# Side-chain replacements in a minibinder against *Azorhizobium* GDP-mannose pyrophosphatase

The site considered here, on GDP-mannose pyrophosphatase from *Azorhizobium*, posed a problem of mixed chemistry. A helix and its neighbouring loops presented many acidic side chains, interspersed with arginines and nonpolar groups. A binder had to cover this surface without burying charges that would be left with neither water nor a partner.

Target sequence: MTKTPFQDEPARIDILDETLIYKGFRRFERYDLRLHTPGAEPVVQTREILRVGGAVGILAIDPVRDAIVLLRQFRLTAHMATGRGELIEIPAGLIEPGEDPALTARRECIEETGLDPVEVDFLFSCLVSPGAVDEMAWFYLAFVDASNLPETTGAADETEVIRPFLVPLDRAIAALDDGSSLANGYLRLALMWIALHRADVAARGEAWLARRAA

Starting binder: GREEARQRRIRNLERQARFMIEAMEKNLKRVERDGGFSPEYEYFYRKMQRTLARVLRALAEAKAQ

Predicted starting complex, target first:
């Protein structure tokens, strides 16, 4: 039986070649590399990757209304993959190079929902699609007062309009039982995390309310 | 009451504006450090600028009652 630690580990590689295939908003690159695996001969690989970098996702919960703030937003890739390009998403966005991910999470929440959580709590991080993209996502829990949620957060001169809305938290979690109606990965991860930690989320929400009243 | 809720909304909007101004200032410092704007830095700056404009409009509306 192979004994492997149940944790991600560093790899030994040599980068043999690196080619920029295309540079638009993002870089699409090809790497030739040699991979060293203990007990095996080195393997030469070629990988084509899209360089995305870091992003945040925000679980923005209104503990008074027992609800989560979500977004309706068009995604071309979702439309191409499923025919249903008007996704439901959590607030999310790219980390500006050099920006603290927690500050990014607060900023994106304001930008996309119009609500300022003031504080955010880190939950977990994950790679989104490591076979093809280097996107690392940091997920944050945030509590908000959604009493003045705007109808949109886009501008007329922008390419997209973002439409925030509230969903009762139990309804959002129950939607996980439908295997195909919600395709956004950040959203599914966020809802699964909340479902696994529902009592803790409730307790943190009560603490947040107590601090605001003090 | 209604006046207290209005004042609380004004304070919230003022806090948002200050935070967005600080975020935009940090973005510009990173731009200066890195030798100028790039499409990526312009993308972030324009999002922040749009957001600040929305917050300031909402603030003006709240103050006008």
């Amino acid at each position: 039986m192979t004994k492997t630690p149940f944790q991600d580990e560093p790899a030994r590689i040599d980068i043999l070649d690196e080619t920029l295939i295309y540079k638009g908003f993002r870089r699409f690159e090809r790497y030739d590399l040699r991979l060293h695996t203990p007990g095996a001969e080195p393997v030469v690989q070629t990988r084509e990757i899209l360089r995305v970098g870091g992003a945040v996702g925000i679980l923005a919960i209104d503990p008074v209304r027992d609800a989560i703030v979500l977004l309706r937003q068009f995604r071309l890739t979702a439309h191409m993959a499923t025919g249903r390009g008007e996704l439901i998403e959590i607030p999310a966005g790219l980390i500006e190079p050099g920006e603290d991910p927690a500050l990014t999470a607060r900023r994106e929440c304001i930008e996309e929902t119009g609500l300022d959580p003031v504080e955010v709590d880190f939950l977990f991080s994950c790679l989104v699609s490591p076979g093809a993209v280097d996107e690392m996502a940091w997920f944050y829990l945030a509590f908000v007062d959604a009493s003045n949620l705007p109808e949109t957060t886009g501008a007329a001169d922008e390419t997209e309009v973002i439409r925030p809305f509230l969903v009762p938290l139990d309804r959002a979690i129950a939607a996980l039982d439908d295997g195909s109606s919600l395709a956004n990965g950040y959203l599914r991860l966020a809802l699964m995390w909340i479902a696994l930690h529902r009592a803790d989320v409730a307790a943190r929400g009560e603490a947040w309310l107590a601090r605001r009243a003090a | 009451g209604r006046e207290e809720a209005r004042q609380r909304r004004i304070r919230n909007l003022e806090r948002q504006a200050r935070f967005m101004i600080e975020a935009m200032e940090k973005n510009l410092k990173r731009v200066e450090r890195d030798g100028g704007f790039s499409p990526e830095y312009e993308y972030f700056y324009r999002k922040m600028q749009r957001t600040l404009a929305r917050v300031l409009r909402a603030l003006a509306e709240a103050k006008a009652q």

The 65-residue binder met the target with two helices. A script chose replacements in the binder, and each variant was built on and compared with the best design so far, called the current lead. All structures and binding outcomes below were computed, not measured.

## 1. F44R/K47R

In the binder's second helix, Phe44 packed against target Leu94, Ile95 and Glu96, and Lys47 formed salt bridges with target Glu108 and Glu111. The verdict on F44R/K47R was reduced predicted binding.

Arg47 extended its salt bridges to target Glu112 and Glu160. Arg44 paired with target Glu96 and Glu108, but lay near the like-charged Arg107 and no longer reached Leu94 or Ile95. Binder Asn27 and Arg30 also lost polar contacts with Glu96. These costs may have outweighed the added ion pairs.

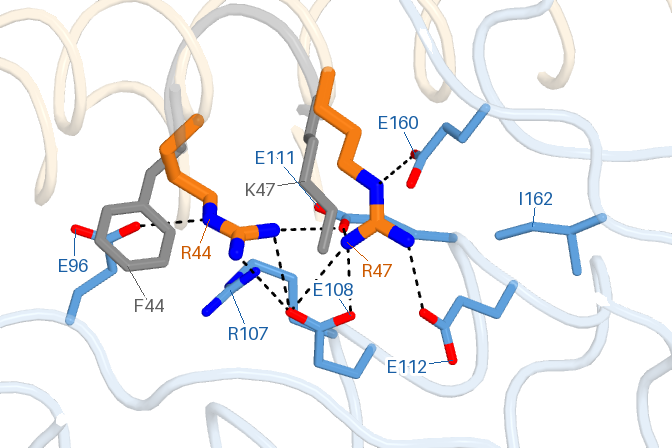
F44R/K47R near target Glu96, Arg107, Glu108 and Glu111, with old side chains gray, new ones orange and target residues blue. Dashes in these pictures mark polar contacts in a single prediction; a bond that most other predictions lack is treated as absent in the text.

## 2. F19Q/R54E

Binder Phe19, in the first helix, lay against target Arg106, Arg107 and Ile110, while binder Arg54 hydrogen-bonded to the target backbone at Ile110 and Glu111. The variant was predicted to bind far less well than the current lead.

No reliable binding arrangement emerged. Glutamine lacks the ring's broad nonpolar face, and glutamate cannot donate hydrogen bonds to backbone carbonyls, so either replacement could have been responsible.

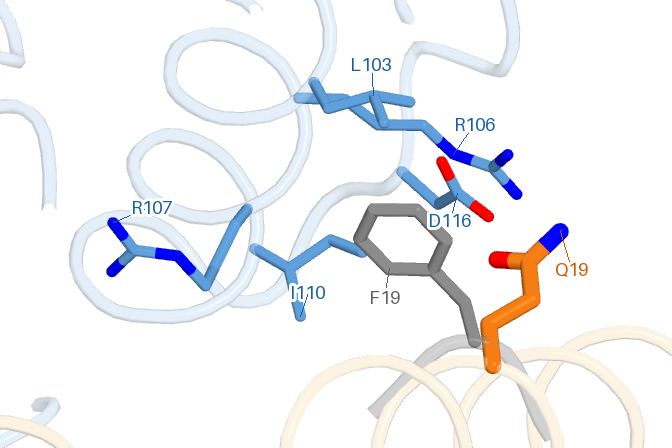
F19Q overlaid on the earlier pose, near target Arg106, Arg107 and Ile110.

## 3. M20L/R50Y

Binder Met20 packed against target Arg107 and Ile110; binder Arg50 touched target Ala155 and formed a salt bridge with Glu158. With M20L/R50Y, the binder was expected to bind much less tightly.

Its placement became uncertain. Tyrosine removed a charge suited to the acidic loop, and branched leucine may have fitted less readily than flexible methionine.

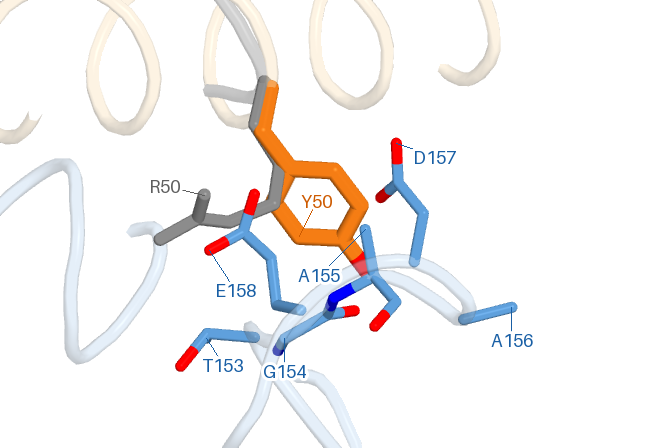
R50Y overlaid on the earlier pose, beside the target loop from Thr153 to Glu158.

## 4. F19Y/K26R

This variant altered binder Phe19, on the target helix, and Lys26, which only grazed target Leu103. The computed verdict was sharply reduced binding.

Although both replacements were conservative, no dependable complex was obtained. The added hydroxyl may have been hard to accommodate at position 19, but an effect of Arg26 could not be excluded.

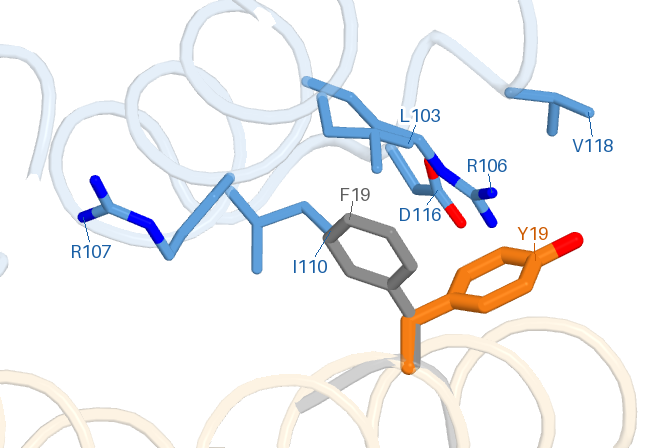
F19Y overlaid on the earlier pose, near target Leu103, Arg106, Arg107 and Ile110.

## 5. F19H/R30Y

Binder Phe19 was replaced along with Arg30, which paired with target Glu96 and hydrogen-bonded to the backbone of Pro97. In the prediction, the variant fell far behind the current lead.

The binder found no well-defined position. Histidine offers a smaller, more polar ring than phenylalanine, and tyrosine cannot form a salt bridge; both changes plausibly contributed.

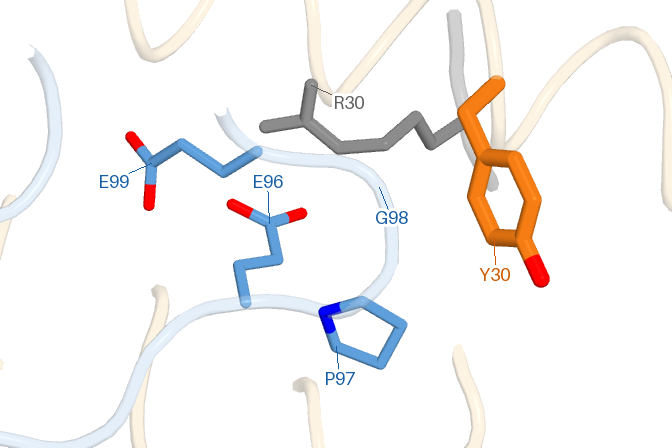
R30Y overlaid on the earlier pose, near target Glu96 and Pro97.

## 6. F19P/M20H

Binder Phe19 and Met20 together covered target Ile110 and lay against Arg107. With F19P/M20H, binding was expected to be far weaker.

The complex could not be modelled with confidence. Proline lacks the backbone hydrogen that a helix needs and may have distorted it, while histidine made the neighbouring contact more polar.

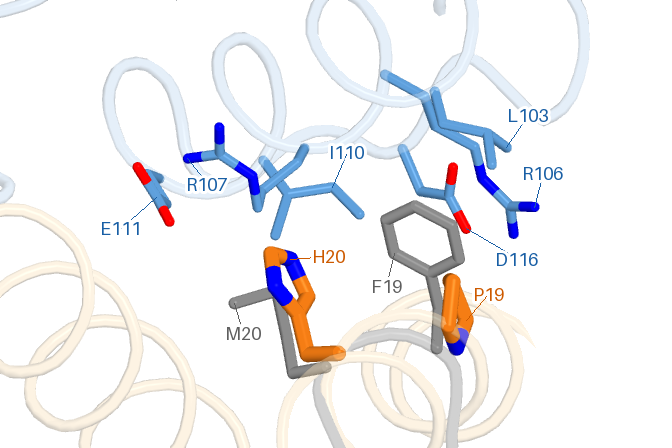
F19P/M20H overlaid on the earlier pose, near target Arg107 and Ile110.

## 7. E40Q/F44A

Binder Glu40 made marginal contact with target Phe25, and Phe44, one turn further on, lay across target Leu94 to Glu96. The verdict was improved predicted binding, and the variant became the current lead.

Gln40 packed against target Phe25, while Ala44 touched only Glu96. Binder Pro39 and Tyr41 gained packing on target Phe25 and Pro97, respectively, and binder Tyr43 hydrogen-bonded to Glu160, although Arg30 lost its backbone bond. Removing a bulky ring and a negative charge may together have let the second helix settle against this acidic region.

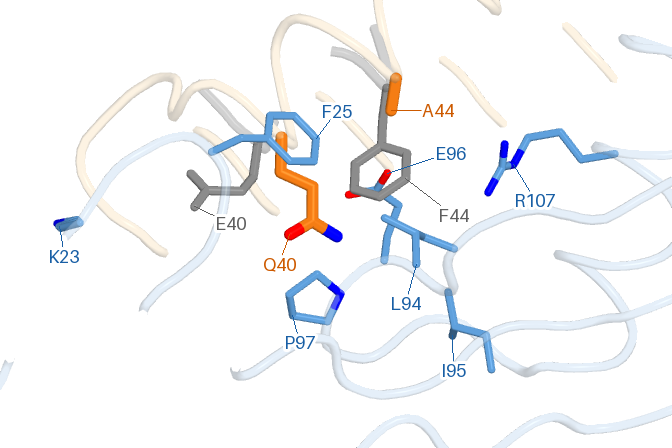
E40Q/F44A near target Phe25, Leu94 and Glu96.

## 8. R8Q/Q16Y

Early in the first helix, binder Arg8 sat near the like-charged target Arg212, and Gln16 packed against target Asp116. The variant was predicted to underperform the current lead by a wide margin.

No credible pose resulted. Removing a repulsion would ordinarily help, so crowding by Tyr16 seemed the likelier cause, though it was not tested alone.

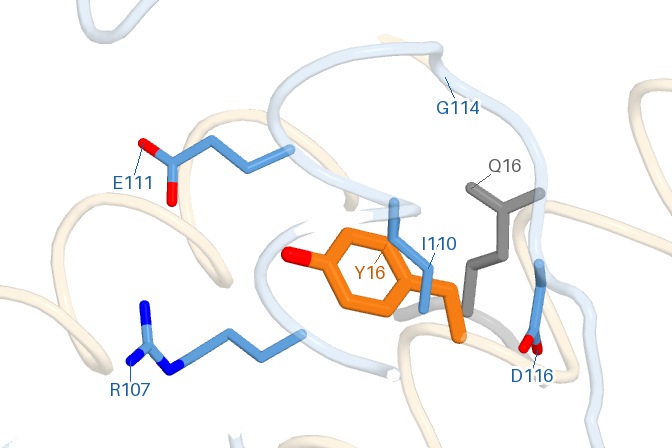
Q16Y near target Ile110, Gly114 and Asp116.

## 9. M20Q/Q40E

Binder Met20 packed against target Arg107, Ile110 and Glu111, and Gln40 against target Phe25. With M20Q/Q40E, much looser binding was expected.

Gln20 merely brushed Arg107 and Glu111, and Glu40 scarcely reached Phe25 and Glu96. Binder Arg30 regained its backbone bond, but Pro39 left target Phe25, Lys47 lost its salt bridge to Glu112, and Arg54 left Thr153. Weaker nonpolar packing and an acid near target Glu96 probably loosened both helices.

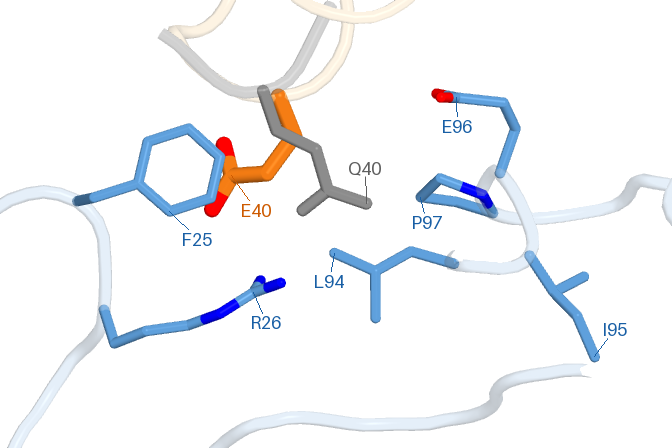
Q40E near target Phe25 and Glu96.

## 10. K47L/R54T

Binder Lys47 formed salt bridges with target Glu108, Glu111 and Glu112; Arg54 bonded to the target backbone at Ile110 and packed against Thr153. The modelled verdict was greatly reduced binding.

The binder could not be placed reliably. Leucine would leave the glutamate cluster without its counter-charge, and threonine was probably too short to reach the target backbone.

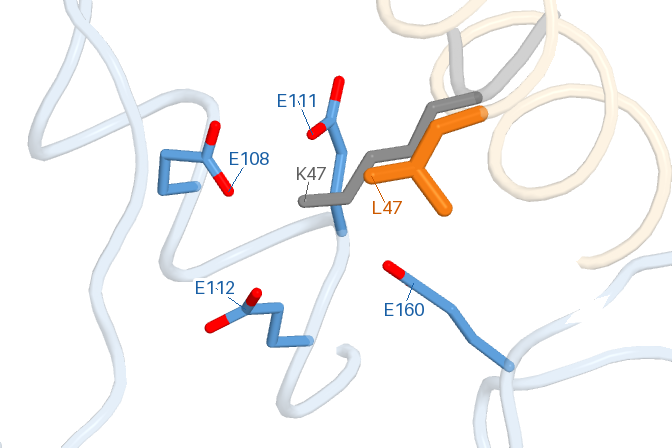
K47L overlaid on the earlier pose, facing target Glu108, Glu111, Glu112 and Glu160.

## 11. I21T/Y41Q

Binder Ile21 had no persistent target contact, whereas Tyr41 rested on target Pro97. The variant outperformed the current lead in predicted binding and replaced it.

Thr21 remained away from the target, and Gln41 only skimmed Glu96 and Pro97. The gains lay nearby: binder Arg30 recovered its bond to the target Pro97 backbone, and Gln40 packed on target Leu94 and hydrogen-bonded to Glu96. Losing the ring may have made room for these neighbours, although an indirect effect of Thr21 remained possible.

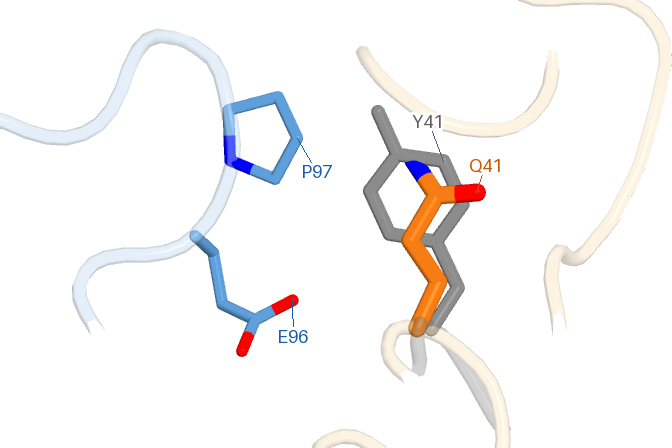
Y41Q near target Glu96 and Pro97.

## 12. A44V/K47G

Binder Ala44 touched target Glu96, and Lys47 engaged the target's glutamate cluster. With A44V/K47G, the binder was expected to bind far less tightly.

No settled arrangement was found. Glycine removed the salt bridges, and both new residues favor helices less than those they replaced, so shape as well as charge may have suffered.

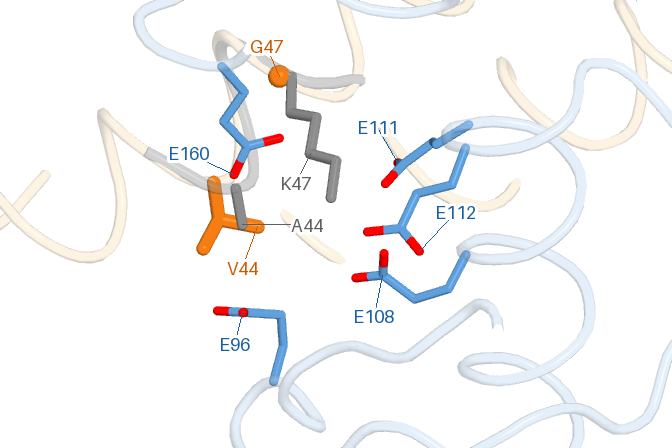
A44V/K47G overlaid on the earlier pose, near target Glu96, Glu108, Glu111 and Glu112.

## 13. Q40E/R54A

Binder Gln40 packed on target Phe25 and Leu94 and hydrogen-bonded to Glu96. Binder Arg54 bonded to the target backbone at Ile110, Glu111 and Thr153. The verdict was weaker predicted binding.

Glu40 retained only the Phe25 contact, and Ala54 had no lasting partner. Binder Arg50 shifted its packing from target Glu158 to Asp157, and Tyr43 reached target Ala156. The lost hydrogen bonds offered a likely explanation, though the complex still formed in the model without Arg54.

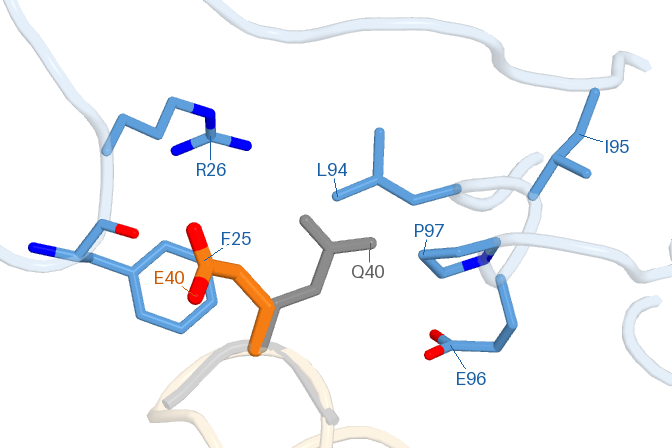
Q40E near target Phe25, Leu94 and Glu96.

## 14. F19W/T51H

Binder Phe19 lay on target Arg106, Arg107 and Ile110, and Thr51 packed against target Glu111. The variant's predicted binding fell well below that of the current lead.

Its pose was poorly determined. Both new side chains were larger and may have held the binder away from the target helix.

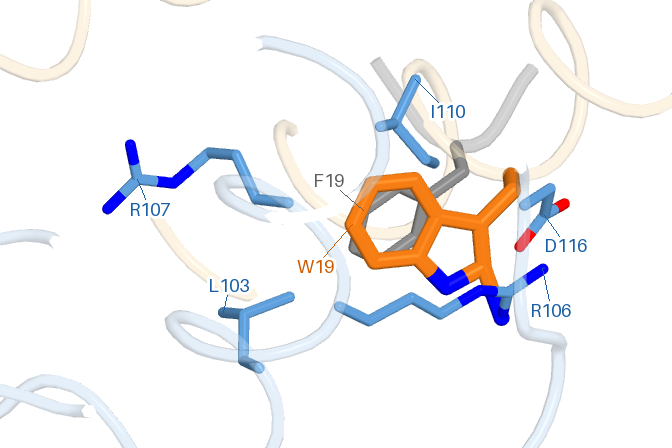
F19W near target Arg106, Arg107 and Ile110.

## 15. K47I/T51L

Binder Lys47 and Thr51 both packed against target Glu111, with the lysine also pairing with the surrounding glutamates. With K47I/T51L, a large loss of affinity was expected.

No trustworthy complex emerged. Nonpolar side chains here would probably shield the carboxylates from water without compensating their charge.

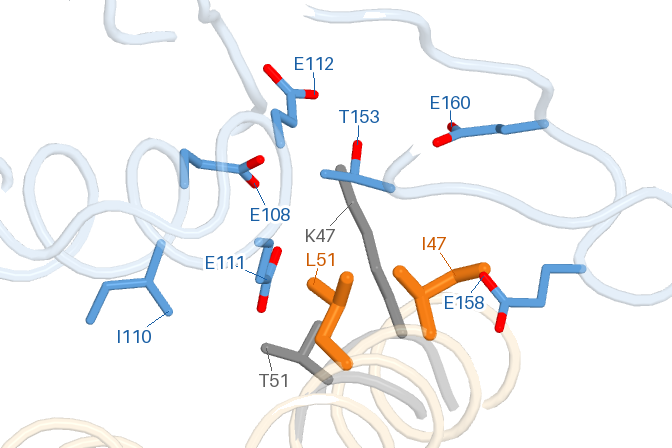
K47I/T51L overlaid on the earlier pose, near target Glu108, Glu111 and Glu112.

## 16. R9W/N12S

At the interface edge, binder Arg9 made slight contact with target Asn148, and Asn12 had no consistent partner. The computed verdict was improved binding, making this variant the current lead.

Trp9 packed against target Leu115 and Asn148, while Ser12 lightly touched Asp116. Binder Phe19 also reached target Leu103, although Gln40 lost its hydrogen bond to Glu96. The indole probably extended the nonpolar interface, but its effect was not separated from that of Ser12.

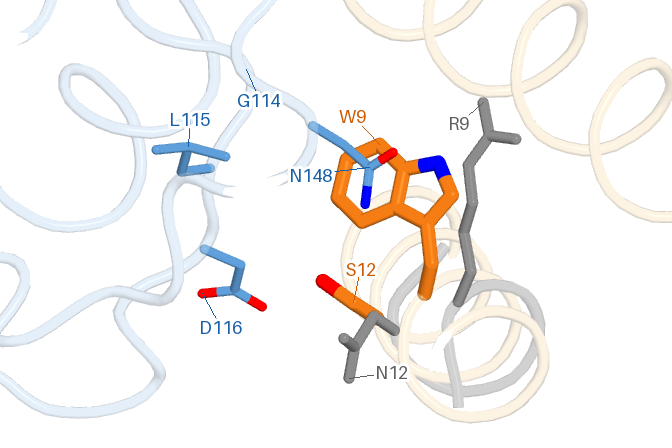
R9W/N12S near target Leu115, Asp116 and Asn148.

## 17. W9R/A44F

Binder Trp9, on target Leu115 and Asn148, and Ala44, on target Glu96, were returned to their starting identities. The variant was predicted to trail the current lead substantially.

Arg9 kept only Asn148, while Phe44 touched Leu94 and Glu96. Binder Asn27 and Arg30 regained polar contacts with target Glu96, but Gln16 lost its bond to the target Gly114 backbone and Phe19 left Leu103. Gains around Glu96 apparently failed to offset weaker anchoring of the first helix.

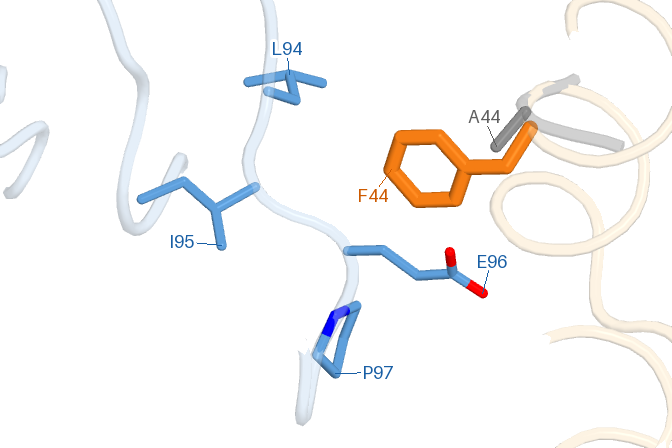
A44F near target Leu94, Ile95 and Glu96.

## The final design and what the target favors

The best design overall was variant 16, which carried R9W/N12S/I21T/E40Q/Y41Q/F44A. It had a confidently modelled interface and was predicted to bind far better than the starting binder.

Final binder: GREEARQRWIRSLERQARFMTEAMEKNLKRVERDGGFSPQQEYAYRKMQRTLARVLRALAEAKAQ

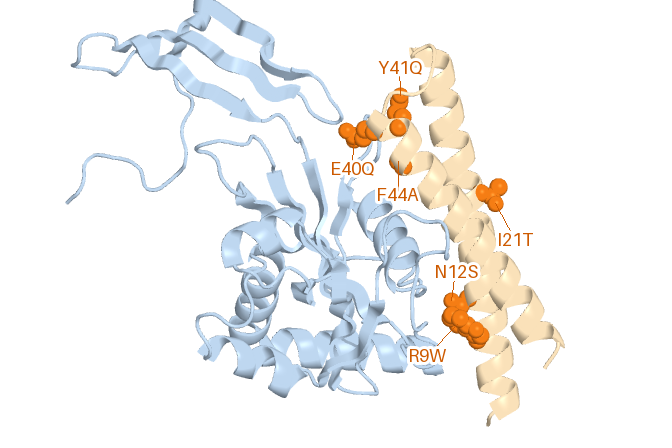
The final complex, with the target pale blue, the binder pale orange and side chains that differ from the start shown as orange spheres.

Because replacements came in pairs, preferences at single positions remained inferences. On the binder's first helix, the predictions favored Phe19 and Met20 over target Ile110 and the adjacent arginines, flanked by Gln16 bonding to the target Gly114 backbone and a large aromatic at position 9 on Leu115. Binder Arg15 and Arg30, which met target Asp116 and the Pro97 backbone, completed this face.

On the second helix, they favored Lys47 in the target's glutamate cluster, Arg50 at target Glu158, Arg54 donating hydrogen bonds to the target backbone, and a compact Thr51 against Glu111. Near target Phe25 and Glu96, they favored neutral glutamines at binder positions 40 and 41 and a small alanine at 44.

The predictions argued against replacing Phe19, even with another aromatic, and against an acid at 40, an uncharged residue at 47, or added bulk at 16, 44 and 51. Extra salt bridges did not by themselves ensure better predicted binding.